Shaping a nanobody to fit a 4Fe-4S dicluster protein

A site built largely from loops poses a mixed chemical problem: nonpolar side chains, charged groups and exposed backbone lie close together, and a binder has to accommodate them all. Here that site belongs to a 4Fe-4S dicluster domain-containing protein from Eubacteriales, and the binder is a 115-residue nanobody. All structures and effects on binding are computed predictions, not measurements.

Target sequence: MKLISPDTTKCVKCYACTEVCPMKVIGISASGFPEPKSYAYRLCINCGYCVDICVFDALHHKVRKQRSSDPGAAIRRYEEMKKKRKSEQEIK

Starting nanobody: QLQLVESGGGLVQAGGSMRLSCAASRNYDDAAWGWHRQAPGKQRELVAKIDGDETYYADSVKGRFTISRDNTKNTVYLQMNSLKVEDTAVYYCAVFDLEDRAGYWGQGTQVTVSS

This is the structural model for those sequences.
């Protein structure tokens, strides 16, 4: 039983869930879908950001089974991480 | 600043049809689009998604709803036919821009289906 599992019919492989995870426990499978890393169960803090940020309701979490009706915290974190990545790219 | 603006909602009789529109402020050449709905007291659910040529529909709307896209106007549509009272909800459009890795949500538009 995996900590997280994608619905492959809904997932668009945007990887927002990997970006938003504060513990960086979400990896990418050989088929390109999000999957938990081997240590994910030990390190996951069950914050639910990965479930909340998914635009297409594609990610299921073993502990955080329902989306927040207000995903504001997850959105703010994702936008912060996106700005950091963009800034690092511009250094090139 | 509003990235997505929904329109087309309102009151409709059961068995009727309605088309929702979602206009984006810019062109999303490489993006996936979705329509969600949230009925009172229920969880938000993905109703339809379009990602390139691939579509997804929830079982509850399959065969009645059609998602489509107009690339020249940055607009996505949800055609809703054979409407039922249980389709009553606030409908939200959403987009994920795969190039910029950015997701956006609309403000929602109310759809009310009367018997």
């Amino acid at each position: 039983m995996k900590l997280i599992s994608p619905d492959t019919t809904k997932c668009v492989k945007c990887y927002a869930c990997t970006e938003v995870c504060p513990m960086k426990v979400i990896g990418i499978s050989a088929s390109g879908f999000p999957e938990p890393k081997s240590y994910a169960y030990r390190l996951c803090i069950n914050c639910g950001y990965c479930v909340d940020i998914c635009v297409f309701d594609a990610l299921h979490h073993k502990v955080r089974k329902q989306r927040s009706s207000d995903p504001g915290a997850a959105i703010r974190r994702y936008e912060e991480m996106k700005k950091k990545r963009k800034s690092e790219q511009e250094i090139k | 600043q509003l990235q997505l603006v929904e329109s087309g909602g309102g009151l409709v009789q059961a068995g009727g049809s309605m088309r929702l529109s979602c206009a984006a402020s810019r062109n999303y050449d490489d993006a996936a689009w979705g329509w969600h709905r949230q009925a009172p007291g229920k969880q938000r659910e993905l109703v339809a998604k379009i990602d390139g040529d691939e579509t997804y529909y929830a079982d509850s709307v399959k065969g009645r709803f059609t998602i489509s896209r107009d690339n020249t106007k940055n607009t996505v549509y949800l055609q809703m036919n054979s409407l039922k009272v249980e389709d009553t909800a606030v409908y939200y459009c959403a987009v994920f821009d795969l190039e910029d890795r950015a997701g956006y949500w609309g403000q929602g538009t109310q759809v009310t289906v009367s018997s």

Numbering runs sequentially along each chain rather than by an antibody scheme. Each candidate is made from the current lead, the best design so far, and compared with it.

F96Y/R101P alters the binder's CDR3. F96 rests against target C14, F56 and Y78, while R101 hydrogen-bonds to target C14 and Y78 and forms a salt bridge with E19. The candidate is a weaker predicted binder and is set aside. It cannot be placed reliably on the target, so neither substitution can be singled out.

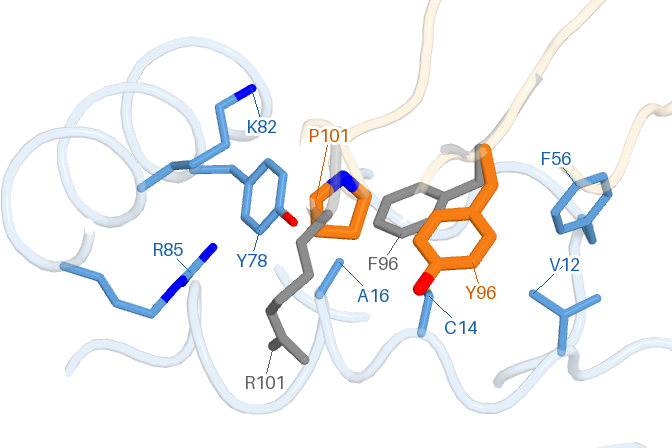
F96Y/R101P overlaid on the lead's pose near target C14, F56 and Y78, with old side chains gray, new ones orange and target residues blue. Dashes in these pictures mark polar contacts in a single prediction; only those that persist from model to model count as bonds in the text.

L98I moves the branch point of a CDR3 side chain that touches target C14. Predicted affinity declines, and leucine stays. No dependable pose emerges, but branching next to the backbone may suit this loop poorly.

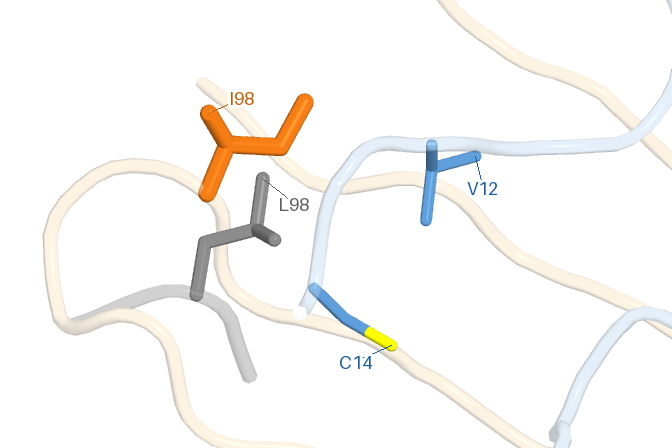
L98I beside target V12 and C14.

Y104R replaces a CDR3 tyrosine that only grazes target K82. It strengthens modelled binding and is carried forward. The arginine forms a salt bridge with E79 on a target helix, a plausible source of the gain. Elsewhere, binder D100 gains a backbone hydrogen bond to target K82, and binder L46 loses one to target D57.

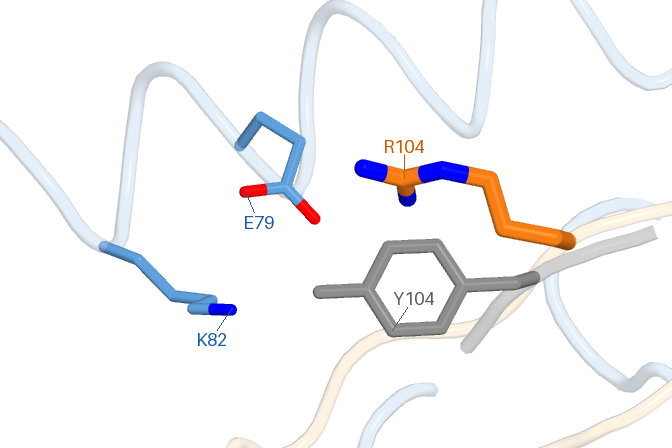
Y104R with target E79 and K82.

R101W/G103P/R104F reworks CDR3. In the current lead, R101 bonds through its backbone to target Y78 and K82, G103 skims target V55, and R104 pairs with target E79. The candidate is predicted to be a far stronger binder and becomes the lead. W101 keeps those bonds, adds one to the target C14 backbone and lies against Y15, E19 and K82. P103 meets target Y78, while F104 has no lasting contact. Added packing and a stiffer loop may outweigh the lost salt bridge.

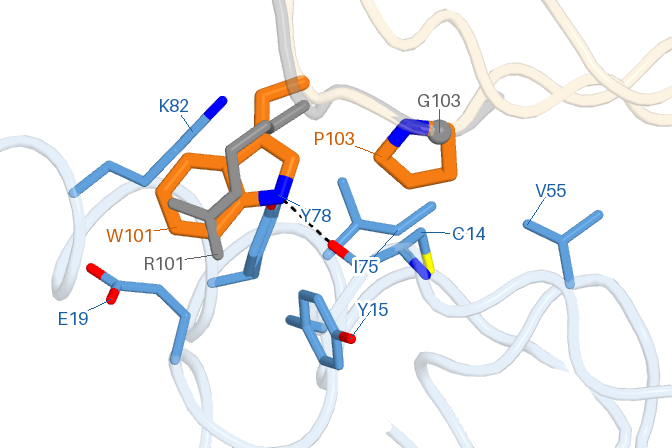
R101W and G103P among target C14, Y15, E19, Y78 and K82.

K49D/V95M/L98F spans two loops. In CDR2, K49 hydrogen-bonds to the backbone of target T9 and K10 and lies along K10, V12 and F56. In CDR3, V95 brushes target V55 and L98 touches target C14. Computed affinity falls steeply, and the lead stands. The pose is uncertain, though aspartate could not donate lysine's hydrogen bonds.

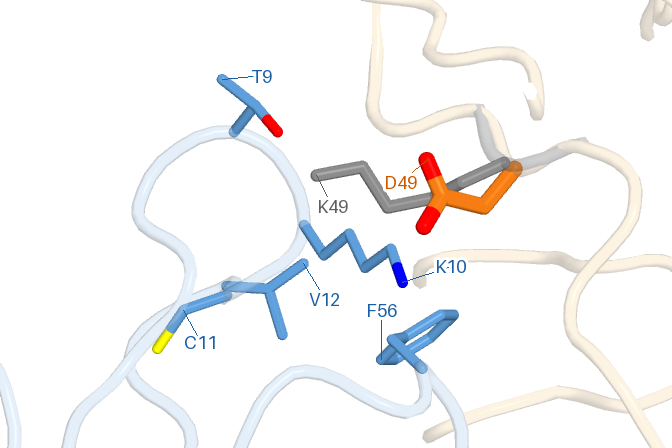
K49D overlaid on the lead's pose near target T9, K10, V12 and F56.

K49A/P103M changes that same lysine and the proline resting on target Y78. The pair greatly weakens predicted binding and is dropped. With no trustworthy pose, the loss of lysine's reach and of proline's rigidity are only possible causes.

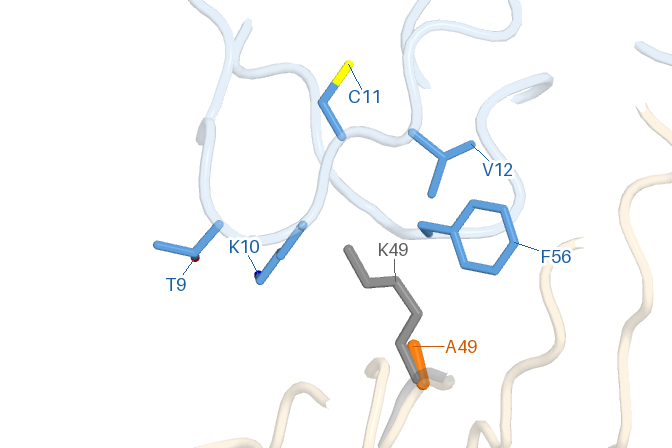
K49A overlaid on the lead's pose near target T9, K10, V12 and F56.

Y56W/F96V/P103M exchanges three rings: CDR2 Y56 against target T9 and K10, F96 against target C14, A16, V55 and F56, and P103 against target Y78. This is a weaker predicted binder and is not kept. W56 adds a hydrogen bond to target T9, and M103 reaches target I53, V55 and Y78. However, V96 loses target C14 and A16, and binder W101 loses its bond to C14, which may outweigh the additions.

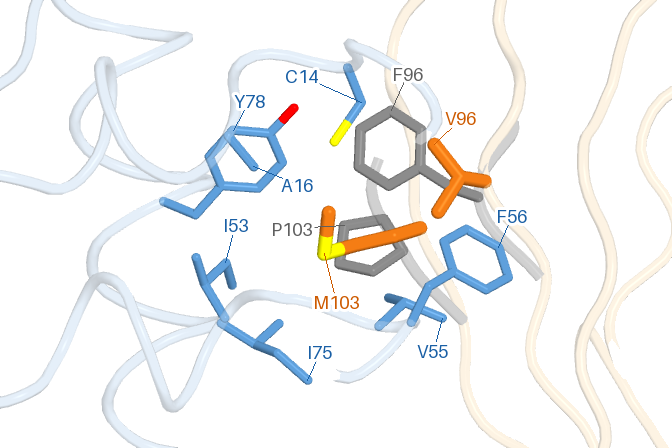
F96V and P103M near target C14, I53, V55, F56 and Y78.

Y56Q/D100Q replaces the tyrosine covering target T9 and K10 and a CDR3 aspartate that scarcely reaches target K82. Expected affinity drops far below that of the current lead. Q100 remains peripheral. Q56 hydrogen-bonds to target T9 but gives up the ring's packing, and binder K49 and D51 both lose contact with target V12. The ring may therefore help seat its CDR2 neighbours.

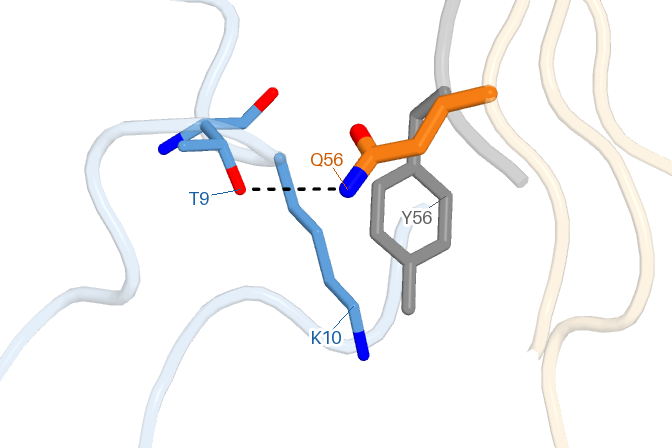
Y56Q beside target T9 and K10.

K49L changes only the lysine bonded to the backbone of target T9 and K10. It sharply weakens modelled binding, so lysine stays. Leucine still touches target K10, V12 and F56 but makes no hydrogen bonds, suggesting that nonpolar contact cannot stand in for the charged amino group.

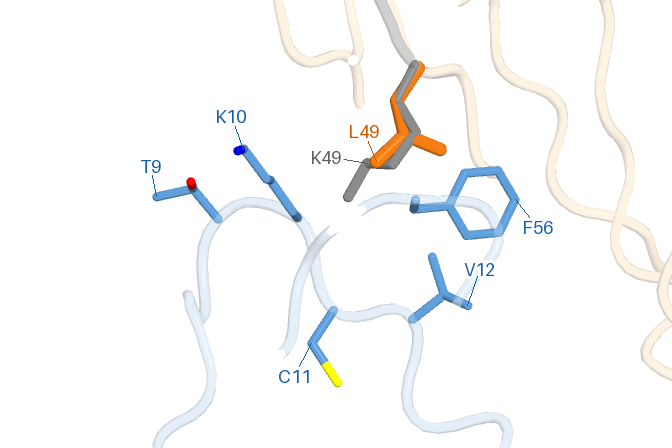
K49L with target T9, K10, V12 and F56.

Y56E/F96P/L98M alters the tyrosine on target T9 and K10, the phenylalanine on the patch around target F56, and the leucine on target C14. The candidate is predicted to be a much weaker binder and is discarded. Its placement is unresolved, though removing two aromatic rings plausibly costs packing.

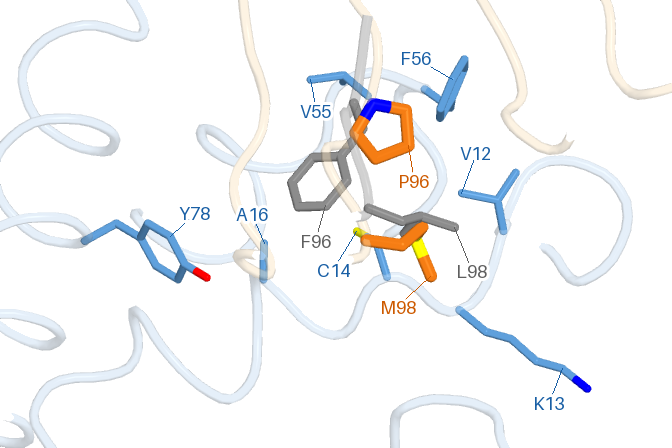
F96P and L98M near target V12, C14, V55 and F56.

V95L enlarges a residue in marginal contact with target V55. Predicted affinity is about the same, and the lead keeps valine. Leucine makes equally little contact, which probably explains the tolerance.

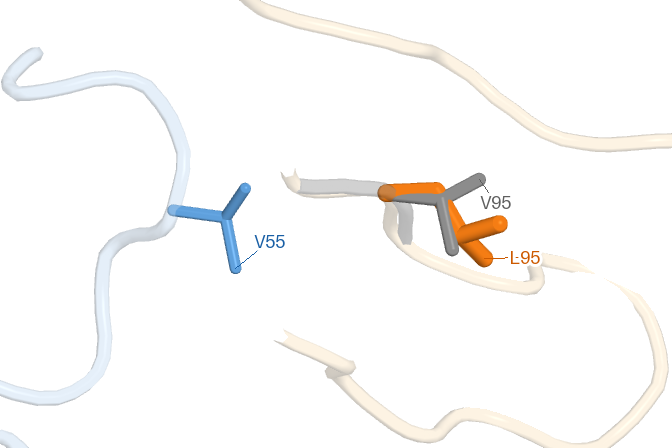
V95L beside target V55.

F96L/W101R replaces two CDR3 aromatics. F96 covers target C14, A16, V55 and F56, while W101 spans target C14, Y15, E19, Y78 and K82. The pair greatly weakens computed binding and is not retained. L96 holds only target C14 and F56, and R101 keeps only a backbone bond to target Y78. The thinner interface is the likely cause.

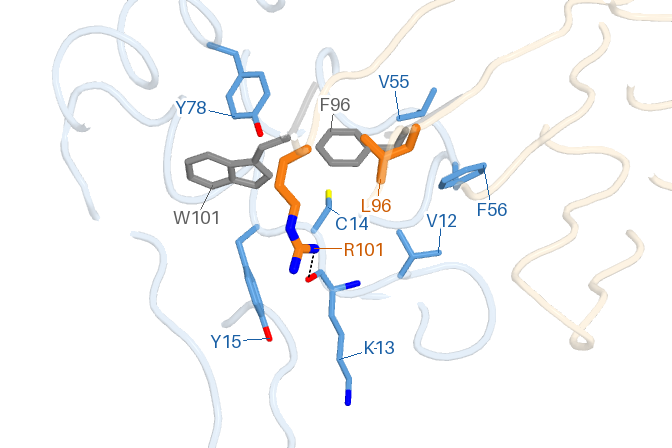
F96L/W101R among target C14, Y15, F56 and Y78.

P103G removes the proline ring lying against target Y78. The variant is a far weaker predicted binder, so proline stays. Glycine merely brushes target V55 and I75, and new contacts from binder H36 and W105 evidently do not compensate. This single substitution shows that proline contributes in the current lead, probably through both packing and backbone restraint.

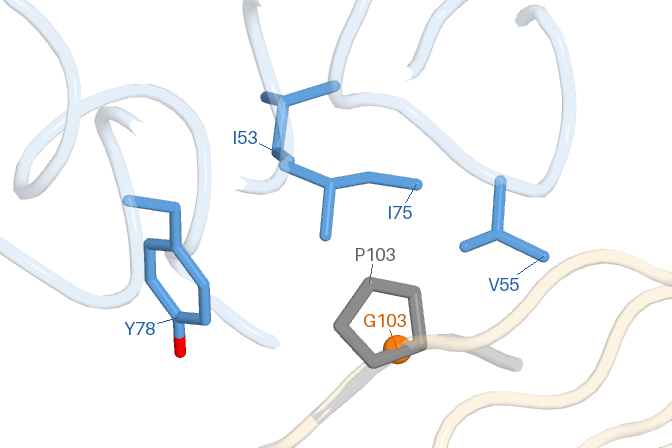
P103G near target V55, I75 and Y78.

F96I puts a branched aliphatic group in place of the ring on target C14, A16, V55 and F56. Modelled affinity declines steeply, and the lead is unchanged. Isoleucine keeps all but A16, yet binder W101 loses its bond to target C14 and its packing against E19 and K82. The phenyl ring may help position the rest of CDR3.

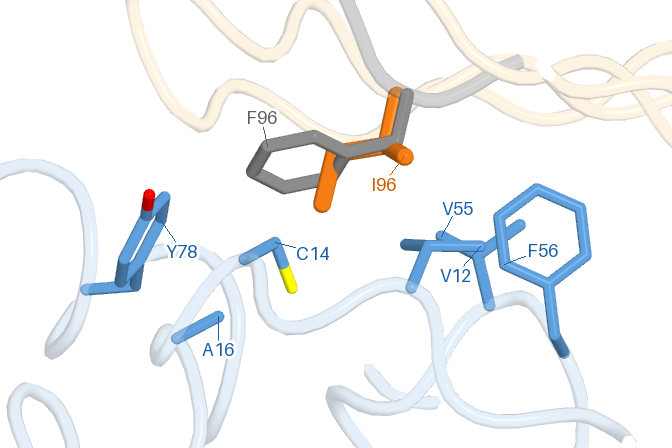
F96I with target C14, A16, V55 and F56.

A32V/K49Y adds bulk at a CDR1 alanine and the backbone-binding lysine, both of which touch target V12 and F56. It severely weakens predicted binding and is dropped. No reliable pose is available to distinguish crowding from the loss of lysine's bonds.

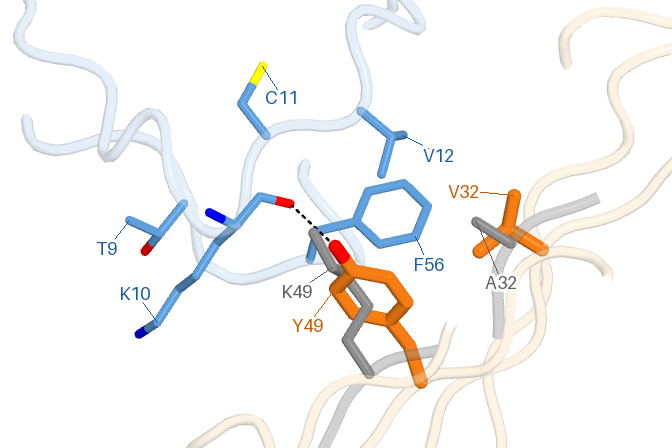
A32V/K49Y near target T9, K10, V12 and F56.

L98Y/W101R changes the leucine touching target C14 and the tryptophan lying against target Y15, E19 and K82. The candidate is a stronger predicted binder and becomes the current lead. Y98 contacts target V12 and C14 and hydrogen-bonds to the V12 backbone. R101 gives up tryptophan's packing but keeps the bonds to target C14, Y78 and K82. Tyrosine's ring and hydroxyl offer a plausible explanation, although neither substitution is tested alone.

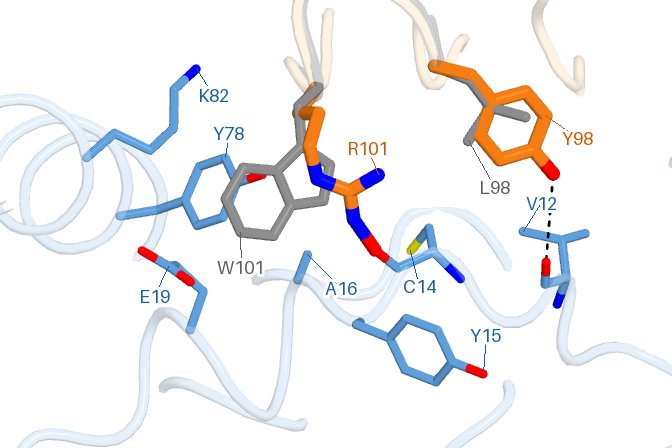
L98Y/W101R among target V12, C14, Y15, Y78 and K82.

A32F/D51I/A102Y changes A32 against target V12 and F56, CDR2 D51 against target V12, and CDR3 A102 at the fringe of target Y78, E79 and K82. Computed affinity falls far below that of the current lead. The binding geometry is uncertain, so contacts cannot explain this, though the rings may not fit where alanines do.

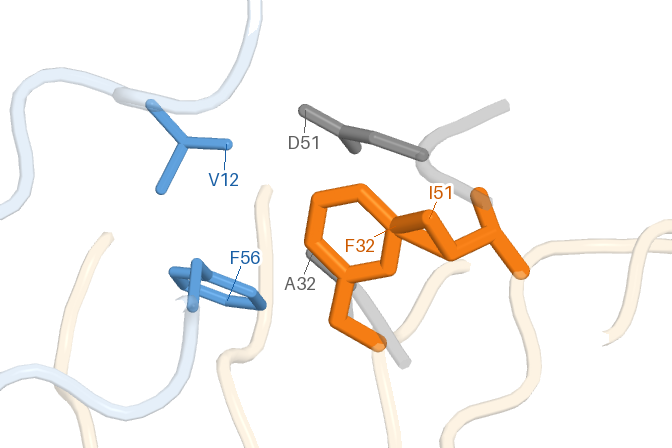
A32F and D51I beside target V12 and F56.

The best design is the L98Y/W101R candidate. It differs from the start by L98Y/G103P/Y104F, since position 101 has returned to arginine. Its interface is modelled with confidence, and it is predicted to bind far better than the start.

Final nanobody: QLQLVESGGGLVQAGGSMRLSCAASRNYDDAAWGWHRQAPGKQRELVAKIDGDETYYADSVKGRFTISRDNTKNTVYLQMNSLKVEDTAVYYCAVFDYEDRAPFWGQGTQVTVSS

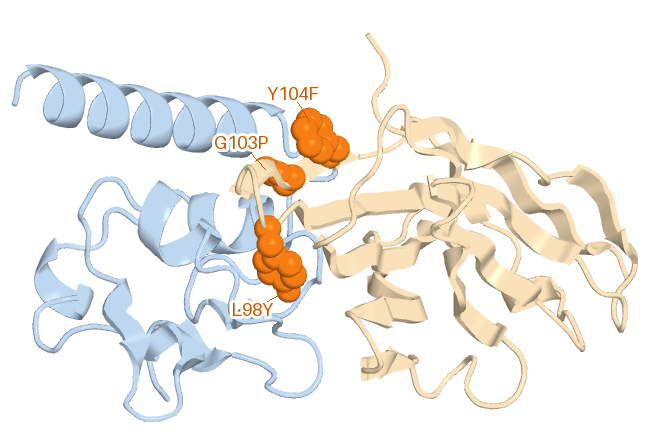
The final complex, with the target pale blue, the binder pale orange and side chains that differ from the start as orange spheres.

The predictions favor a binder that covers the nonpolar patch around target V12, C14 and F56 while hydrogen-bonding to nearby backbone. Single substitutions give the clearest support to three binder residues: lysine at 49 for the backbone of target T9 and K10, phenylalanine at 96 for the patch, and proline at 103 against target Y78. Combined substitutions suggest, less firmly, tyrosines at binder positions 56 and 98 and a small residue at 32.

There is more latitude at binder position 101, where arginine and tryptophan each appear in leads, and at 95, which accepts valine or leucine. A salt bridge from 104 appears helpful in one setting, but the best design does without it. The predictions argue against removing the amino group at 49, placing aliphatic residues at 96, isoleucine at 98 or glycine at 103, and, more tentatively, adding bulk at 32.